The target is the small ribosomal subunit protein bS20 from Actinomycetes: MANIKSQKKRVLTNEKRRQRNQAIRSAVRTEIRKFREAVASGDKAAAEAQLRVASRAMDKAVTKGVFHRNNGANKKSKMANAFNKMS

The starting binder is an antibody Fv: VH: QVQLQQSGPRLVRPSQTLSLTCAISGDSVDNEDYGISWIRQSPSRGLEWLGRTDPGEPPGNYYAVSVKSRITVNPDTSRNQFTLQLNSVTPEDTALYYCARSDMSNLLGTKLDYWGQGTLVTVSS VL: QSALTQPASVSGSPGQSITISCTGTSSEVGNMNYVSWYQQHPDKAPKVLLYDVSKRASGVSSRFSGSKSGNTASLTISGLQAEDQADYHCSSLATGLTTVFGGGTKLTVL

Backbone model:
């Protein structure tokens, strides 16, 4: 009985963590999409501000183990390069 | 070597739905660095970008304003195929239709580095 | 959607340099560096020559160069050759993460 109860608690805890990680991943993707849209609008000030927001969101997600550090660094580099291509 | 293979010529009647396929080989279709764009060409309008499917889960879809009410691009990475559907066609939709790989390494997909051979579409009653 | 403006035609003689212009708005061209250039021979699909204003695609001759000033991007072909006779198209990033093409330029080599 204690083993079954412990297994049920572990399953619920794993599901809660999975849902949290999906929410964090979705939030990061939303900030990256806002950055891409700001670049496409030609508004450099908005793109710069959103670059900082999206980069910080990625860094936090890497710290929480949602993204691998190499994937986070690669995405930030791509955003910075896209921003630098604006005049 | 990357290749994009398109379906053969189409004859479509006005008001019908145009459906085209594009198959990609020599690259992974789940590569997050690449998307697929659709472009058409006619003597009167030159090259006209229609839409793009960006990689991701879910994928991002972007459409030209001129067709956005009628167009759907459906990625199918499990079959290495991408489809274009254009509803309610008219003779003005007569053109040579291309698919092209969009280089997403800059996140924006503005470089079209590989093109299909084109599919001639004629809309006529 | 706005179209980029290109001259309808340009001509030159072998060995000369020619320039093809591509003009848009500040949000399409002036404020960013996402202009691409494509070469299209008759009955062939377009082929990318340049991207990001001035970067050459793999295998593209250094005779092809790109630049931008204000709202106008330029493709320059130096040492003009007969095989350069083709249509040339520019494109750029546009609002809503879309792409816009120019009307195209027919280059004739005389």
């Amino acid at each position: 009985m204690a083993n079954i109860k412990s297994q049920k608690k572990r399953v619920l805890t794993n599901e809660k963590r999975r849902q949290r990680n999906q929410a964090i991943r979705s939030a990061v993707r939303t900030e990256i999409r806002k950055f891409r849209e700001a670049v496409a609008s030609g508004d450099k000030a908005a793109a710069e501000a959103q670059l900082r927001v999206a980069s910080r969101a990625m860094d936090k997600a890497v710290t929480k183990g949602v993204f691998h550090r190499n994937n986070g660094a690669n995405k930030k580099s791509k955003m910075a390069n896209a921003f630098n291509k604006m005049s | 070597q990357v290749q994009l293979q398109q379906s053969g010529p189409r004859l479509v009647r006005p008001s019908q739905t145009l459906s085209l396929t594009c198959a990609i080989s020599g690259d992974s279709v789940d590569n997050e660095d690449y998307g697929i764009s659709w472009i058409r060409q006619s003597p009167s309008r030159g090259l006209e970008w229609l839409g793009r499917t960006d990689p991701g889960e879910p994928p991002g879809n972007y459409y030209a304003v001129s067709v956005k009410s009628r167009i759907t691009v459906n990625p199918d990475t499990s079959r290495n195929q991408f489809t274009l559907q254009l509803n309610s066609v008219t003779p003005e939709d007569t053109a040579l239709y291309y698919c092209a790989r969009s280089d997403m390494s800059n996140l924006l997909g503005t470089k079209l580095d590989y093109w299909g051979q084109g599919t001639l579409v004629t809309v006529s009653s | 959607q706005s179209a980029l403006t290109q001259p309808a035609s340009v001509s030159g003689s072998p060995g000369q340099s020619i320039t093809i212009s591509c003009t848009g708005t500040s949000s399409e061209v002036g404020n960013m560096n996402y202009v691409s250039w494509y070469q299209q021979h008759p009955d062939k699909a377009p082929k990318v020559l340049l991207y990001d204003v001035s970067k050459r695609a793999s295998g593209v001759s250094s005779r092809f160069s790109g630049s931008k000033s204000g709202n106008t991007a330029s493709l320059t072909i130096s040492g003009l050759q007969a095989e350069d006779q083709a249509d040339y198209h520019c494109s750029s990033l546009a609002t809503g993460l879309t792409t816009v093409f120019g009307g195209g330029t027919k280059l004739t080599v005389l």

The site is a largely helical surface where basic residues (R29, R36, K78, K85) surround a nonpolar patch (V39, A40, M79, A82). In the starting design, heavy L107 and L108 of CDR-H3 lie against this patch, heavy D54 pairs with target R36, and the light chain reaches target A40 and K85. Binder residues are always labelled heavy or light, and are numbered sequentially along each chain. All structures and affinity changes here come from computer prediction, and none has been measured. Each mutant is built on and compared with the reference, the best design so far.

Light N33I is expected to leave affinity about the same. The asparagine lies against target K85 and hydrogen bonds to its backbone, whereas the isoleucine finds no lasting partner. The binder shifts, with heavy D33 trading target K78 for K75 and heavy E32 pairing with target R29, which may offset the loss. The starting design remains the reference.

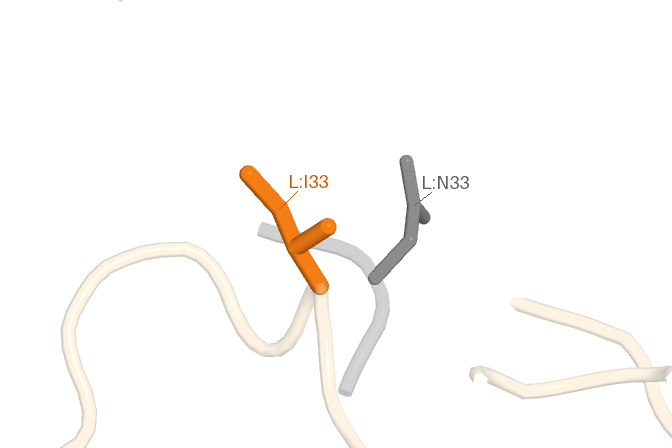
Light N33I, with the old binder laid onto the new pose and no target residue near enough to draw; close-ups show old side chains in gray, new ones in orange and target residues in blue. The close-ups each come from a single predicted structure, whose polar contacts are dashed; the text goes by what most predictions agree on, which may be fewer bonds.

Heavy L107E with light A94W/L97E is expected to reduce affinity sharply. In the reference, heavy L107 rests on target R36, K78 and M79, light L97 rests on target R36, E37 and A40, and light A94 just grazes A40. The mutant cannot be placed reliably, so its contacts are unknown. Putting charges in place of packed leucines is a plausible cost, but no single mutation can be blamed.

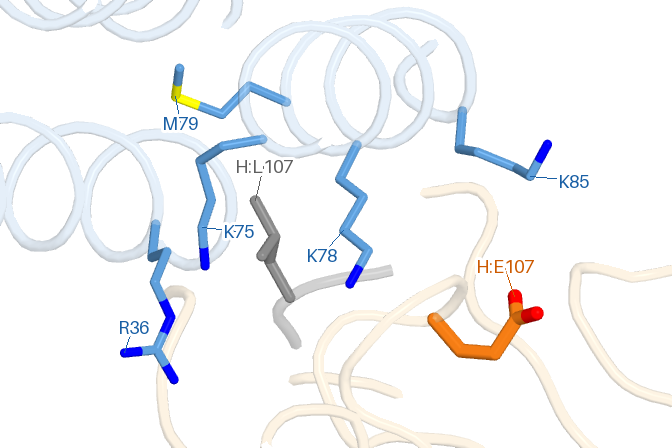
Heavy L107E, laid onto the earlier pose, with target R36, K75, K78, M79 and K85.

Heavy L108F is expected to enhance affinity greatly. Like the leucine, the phenylalanine packs against target R36 and V39, but it also reaches A82. The larger ring probably fills the nonpolar patch more completely, outweighing the loss of light-chain hydrogen bonds to target S87. This mutant becomes the reference.

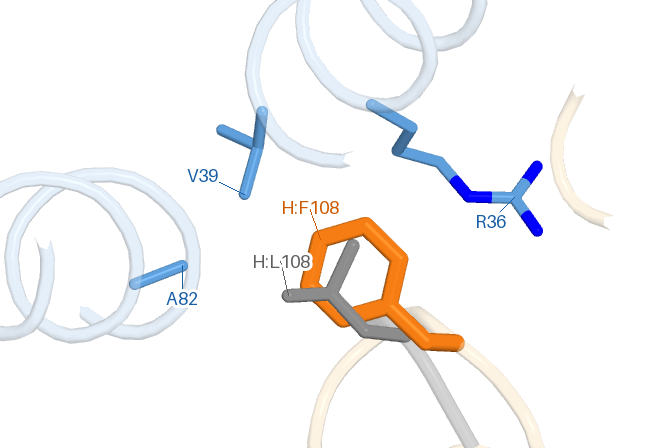
Heavy L108F with target R36, V39 and A82.

For light L97E, the expectation is a large reduction in affinity. The leucine lies across target R36 and E37. Glutamate forms a salt bridge with R36 but also brings its charge close to E37, and heavy L107 loses its backbone hydrogen bond to R36. The new ion pair apparently cannot make up for repulsion and lost nonpolar contact.

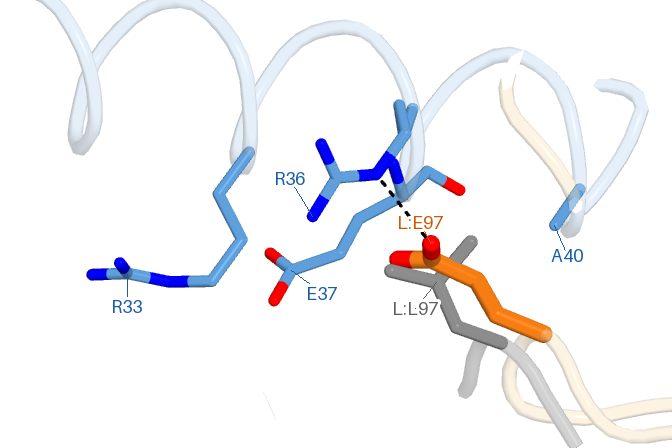
Light L97E with target R33, R36, E37 and A40.

Light K55Q should have little effect on predicted affinity. Glutamine removes a positive charge near target K85 and makes no stable contact itself, suggesting that the repulsion costs little. The lysine stays.

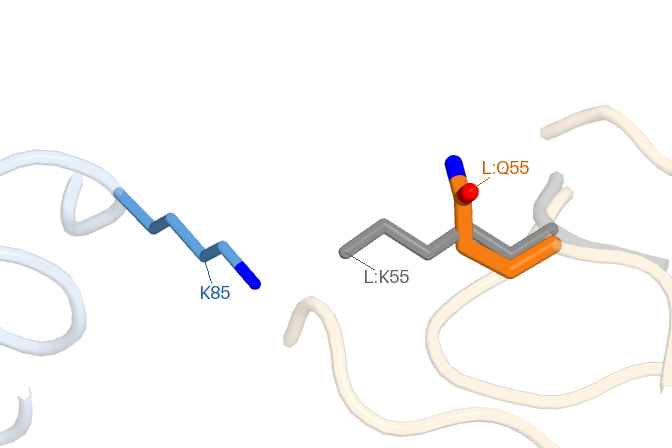
Light K55Q beside target K85.

Combining heavy G60P/L107I with light L97H is expected to reduce affinity severely. Heavy G60 has no regular partner in the reference, but heavy L107 covers target K78 and M79, and light L97 covers target R36 and E37. The mutant has no dependable binding pose. Disturbed leucine packing or a loop stiffened by proline could be responsible.

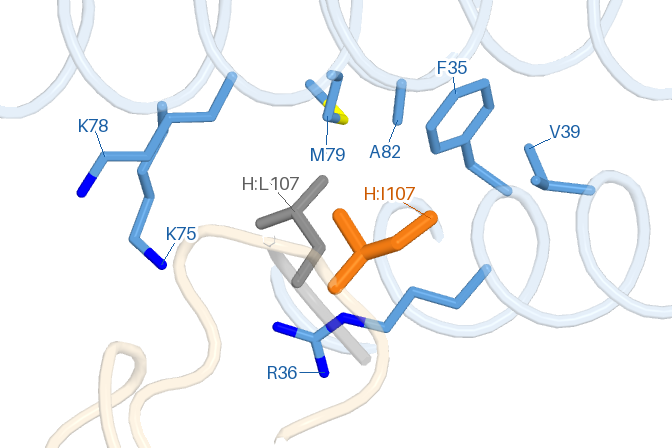
Heavy L107I with target residues including R36, K78 and M79.

Heavy E57F is expected to reduce affinity. The glutamate residue makes backbone hydrogen bonds with target Q22 and R29, which give way to phenylalanine packing against target V28, R29, I32, M58, F67 and K75. More contact is no guarantee of improvement, and an acidic residue may simply suit these basic surroundings better.

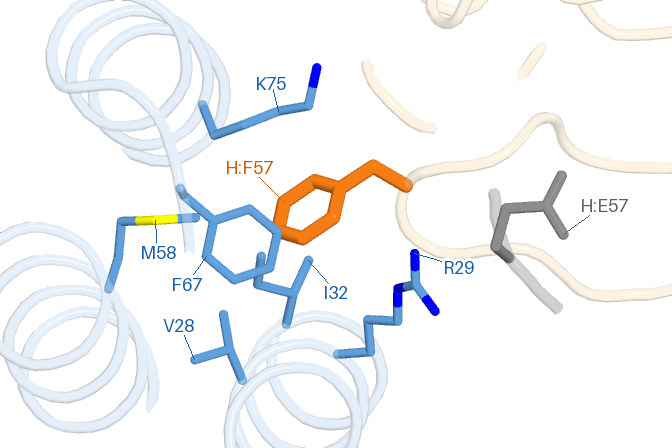
Heavy E57F, with the old binder laid onto the new pose, among target V28, R29, I32, M58, F67 and K75.

Light N33I, now alongside heavy F108, is expected to enhance affinity. A hydrogen bond to the backbone of target K85 is exchanged for packing against K85 and M86, whose long side chains offer nonpolar surface. Light Y34 also settles against K85, although light D52 loses its salt bridge there. The same mutation is neutral with heavy L108, so its value depends on the rest of the interface. It joins the reference.

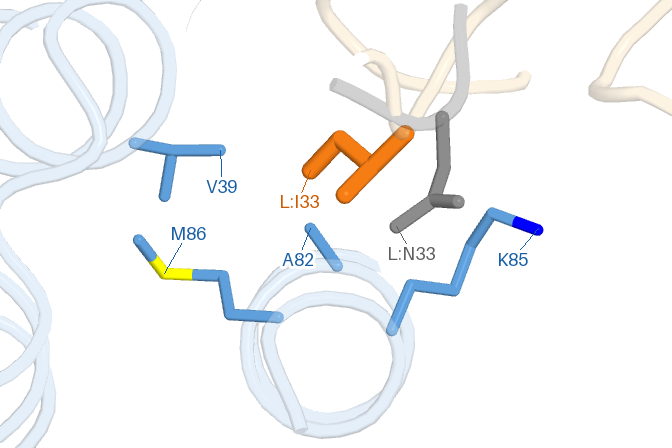
Light N33I with target V39, A82, K85 and M86.

With heavy F108W and light L93V/L97E together, reduced affinity is expected. Tryptophan keeps the ring contacts with target R36, V39 and A82, while the shorter light V93 no longer reaches target A40. Light E97 pairs with target R36 and leans on R33, giving up the leucine's packing on E37. That glutamate is a suspect, given its earlier result alone, but the effects cannot be separated here.

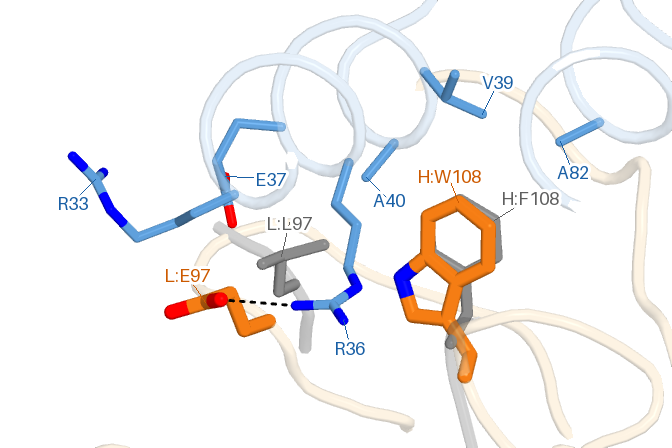
Heavy F108W and light L97E with target R33, R36, E37, V39, A40 and A82.

Heavy D30T leaves expected affinity essentially unchanged. Neither side chain engages the target consistently, and the mutation is not kept.

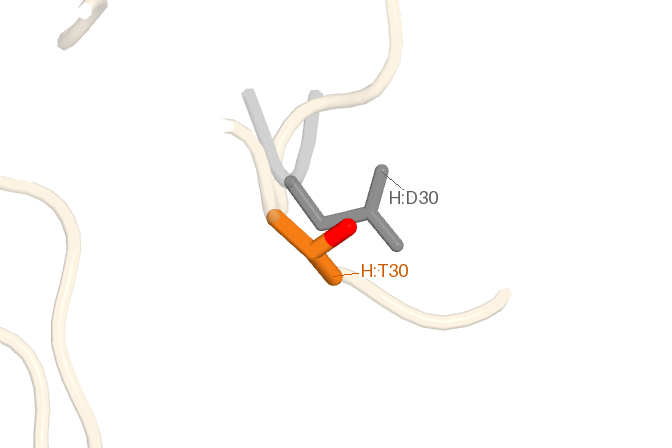
Heavy D30T, with no target residue near enough to draw.

Light Y34Q is expected to reduce affinity. The tyrosine lies against target K85, which glutamine only brushes. A flat ring probably supports the lysine's hydrocarbon stem better. Elsewhere, light D52 regains its salt bridge to K85, but heavy E57 loses its backbone hydrogen bond to target R29.

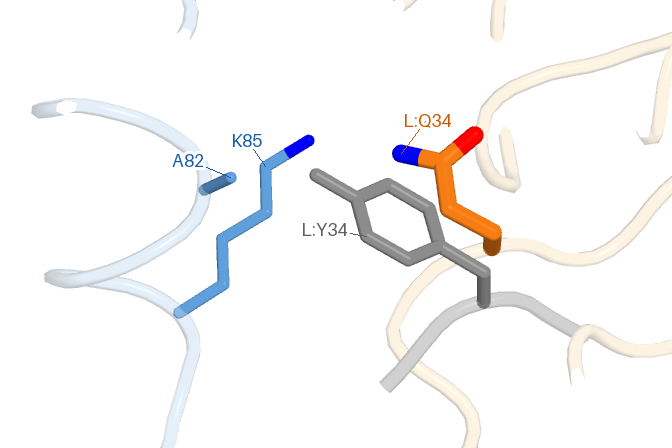
Light Y34Q with target A82 and K85.

Light N31T is expected to make no real difference to affinity. Both residues sit at the fringe of the site, only skimming target G42 and M86, and the reference stands.

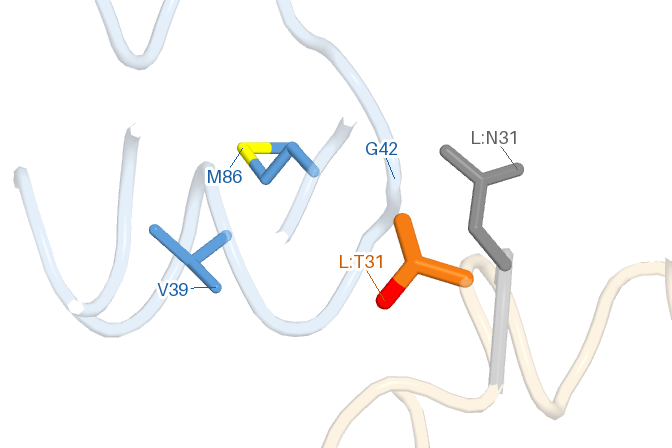
Light N31T with target V39, G42 and M86.

Adding a hydroxyl through heavy F108Y is expected to reduce affinity. Tyrosine still packs against target R36 and V39 and gains a hydrogen bond to the R36 backbone, but it loses A82. Leucine also lacks that contact, which supports the idea that reaching A82 is part of phenylalanine's advantage.

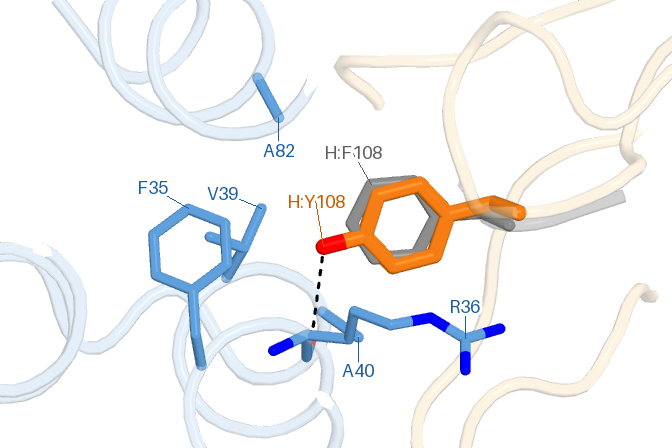
Heavy F108Y with target F35, R36, V39, A40 and A82.

With light T95S, affinity is expected to hold steady. Threonine rests on target S41, while serine makes only glancing contact with A40, so this packing seems to matter little. The reference keeps threonine.

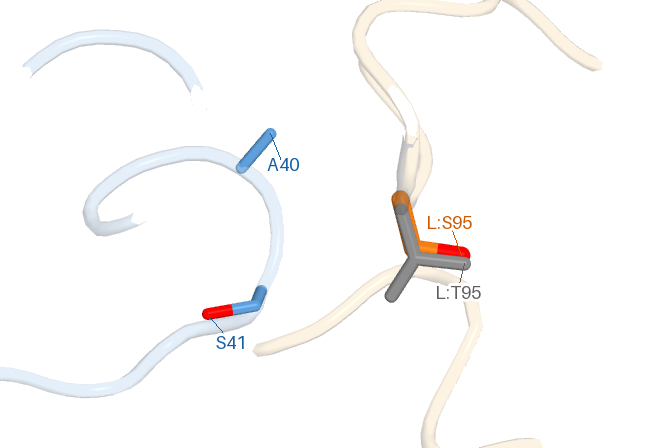
Light T95S with target A40 and S41.

Heavy E57W/L107S plus light T95S is expected to reduce affinity greatly. Heavy W57 loses the backbone hydrogen bond to target R29, heavy S107 gives up the leucine's hold on target R36, K78 and M79, and light S95 again leaves target S41. The binder shifts, and the salt bridge from heavy D54 to R36 breaks. Since light T95S is neutral alone, the heavy mutations are the likely cause, though their shares are unknown.

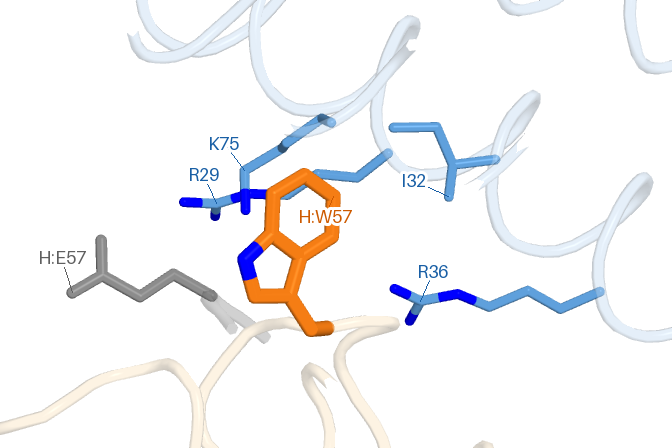
Heavy E57W, with the old binder laid onto the new pose, near target R29, I32, R36 and K75.

Heavy D54E/G60E with light T99V is expected to enhance affinity. Heavy E54 preserves the salt bridge to target R36. Where glycine had no partner, heavy E60 lies along target R29 and forms salt bridges with R29, R33 and R36, while heavy P58 gains a backbone hydrogen bond to R29. Light position 99 has no stable contact before or after. Matching the arginine cluster with negative charge is the likeliest explanation, although no mutant isolates it. All three mutations enter the reference.

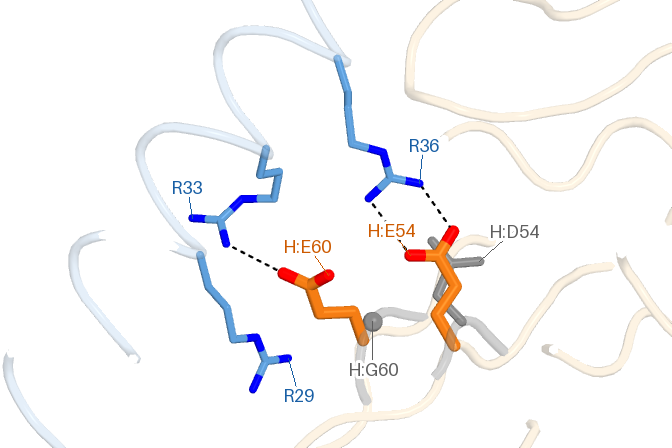
Heavy G60E and D54E with target R29, R33 and R36.

Light I33L is expected to give about the same affinity. Leucine packs against target K85 and M86 as isoleucine does, suggesting that either branched shape fits. The isoleucine is retained.

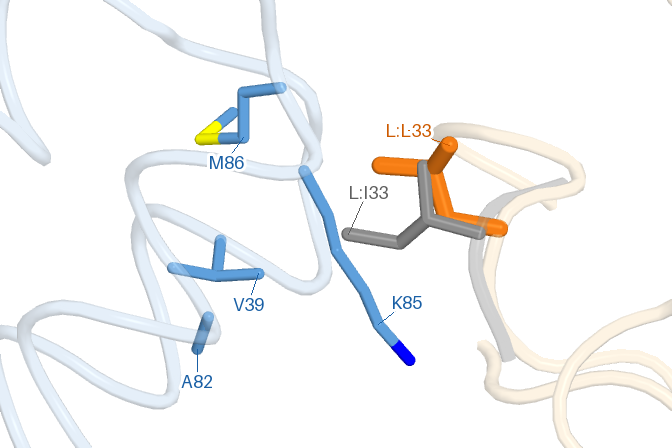
Light I33L with target V39, A82, K85 and M86.

The best design overall carries heavy D54E/G60E/L108F and light N33I/T99V, which together are expected to enhance affinity greatly over the start: VH: QVQLQQSGPRLVRPSQTLSLTCAISGDSVDNEDYGISWIRQSPSRGLEWLGRTEPGEPPENYYAVSVKSRITVNPDTSRNQFTLQLNSVTPEDTALYYCARSDMSNLFGTKLDYWGQGTLVTVSS VL: QSALTQPASVSGSPGQSITISCTGTSSEVGNMIYVSWYQQHPDKAPKVLLYDVSKRASGVSSRFSGSKSGNTASLTISGLQAEDQADYHCSSLATGLTVVFGGGTKLTVL

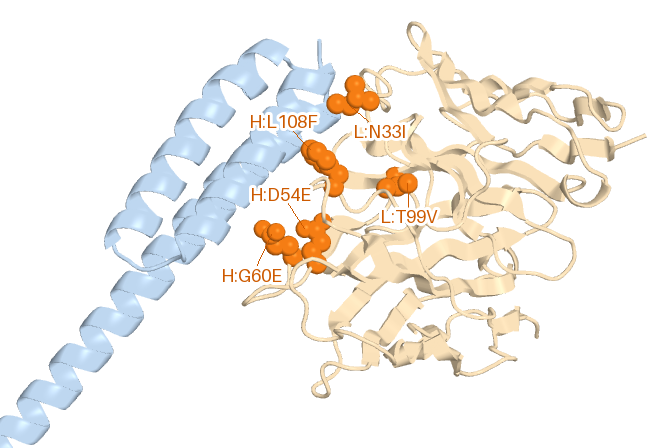
The whole final complex, with the target in pale blue, the binder in pale orange and side chains that differ from the start as orange spheres.

Against this target, the predictions favor a nonpolar core with acidic residues beside it. At heavy 108 they prefer phenylalanine, spanning target R36, V39 and A82, to leucine or tyrosine. They favor leucine at light 97, against target R36 and E37, and probably at heavy 107, against target K78 and M79, though that position changes only in combinations. Around target K85 and M86, they favor tyrosine at light 34 and, with heavy F108 present, isoleucine or leucine at light 33. Facing target R29, R33 and R36, the preferred CDR-H2 has glutamates at heavy 54, 57 and 60.

The changes to avoid are charged or polar replacements for the core leucines, especially an acid next to target E37, along with a bulky aromatic at heavy 57 and loss of the ring at light 34. The modest substitutions tried at heavy 30 and light 31, 55 and 95 make little difference to predicted affinity.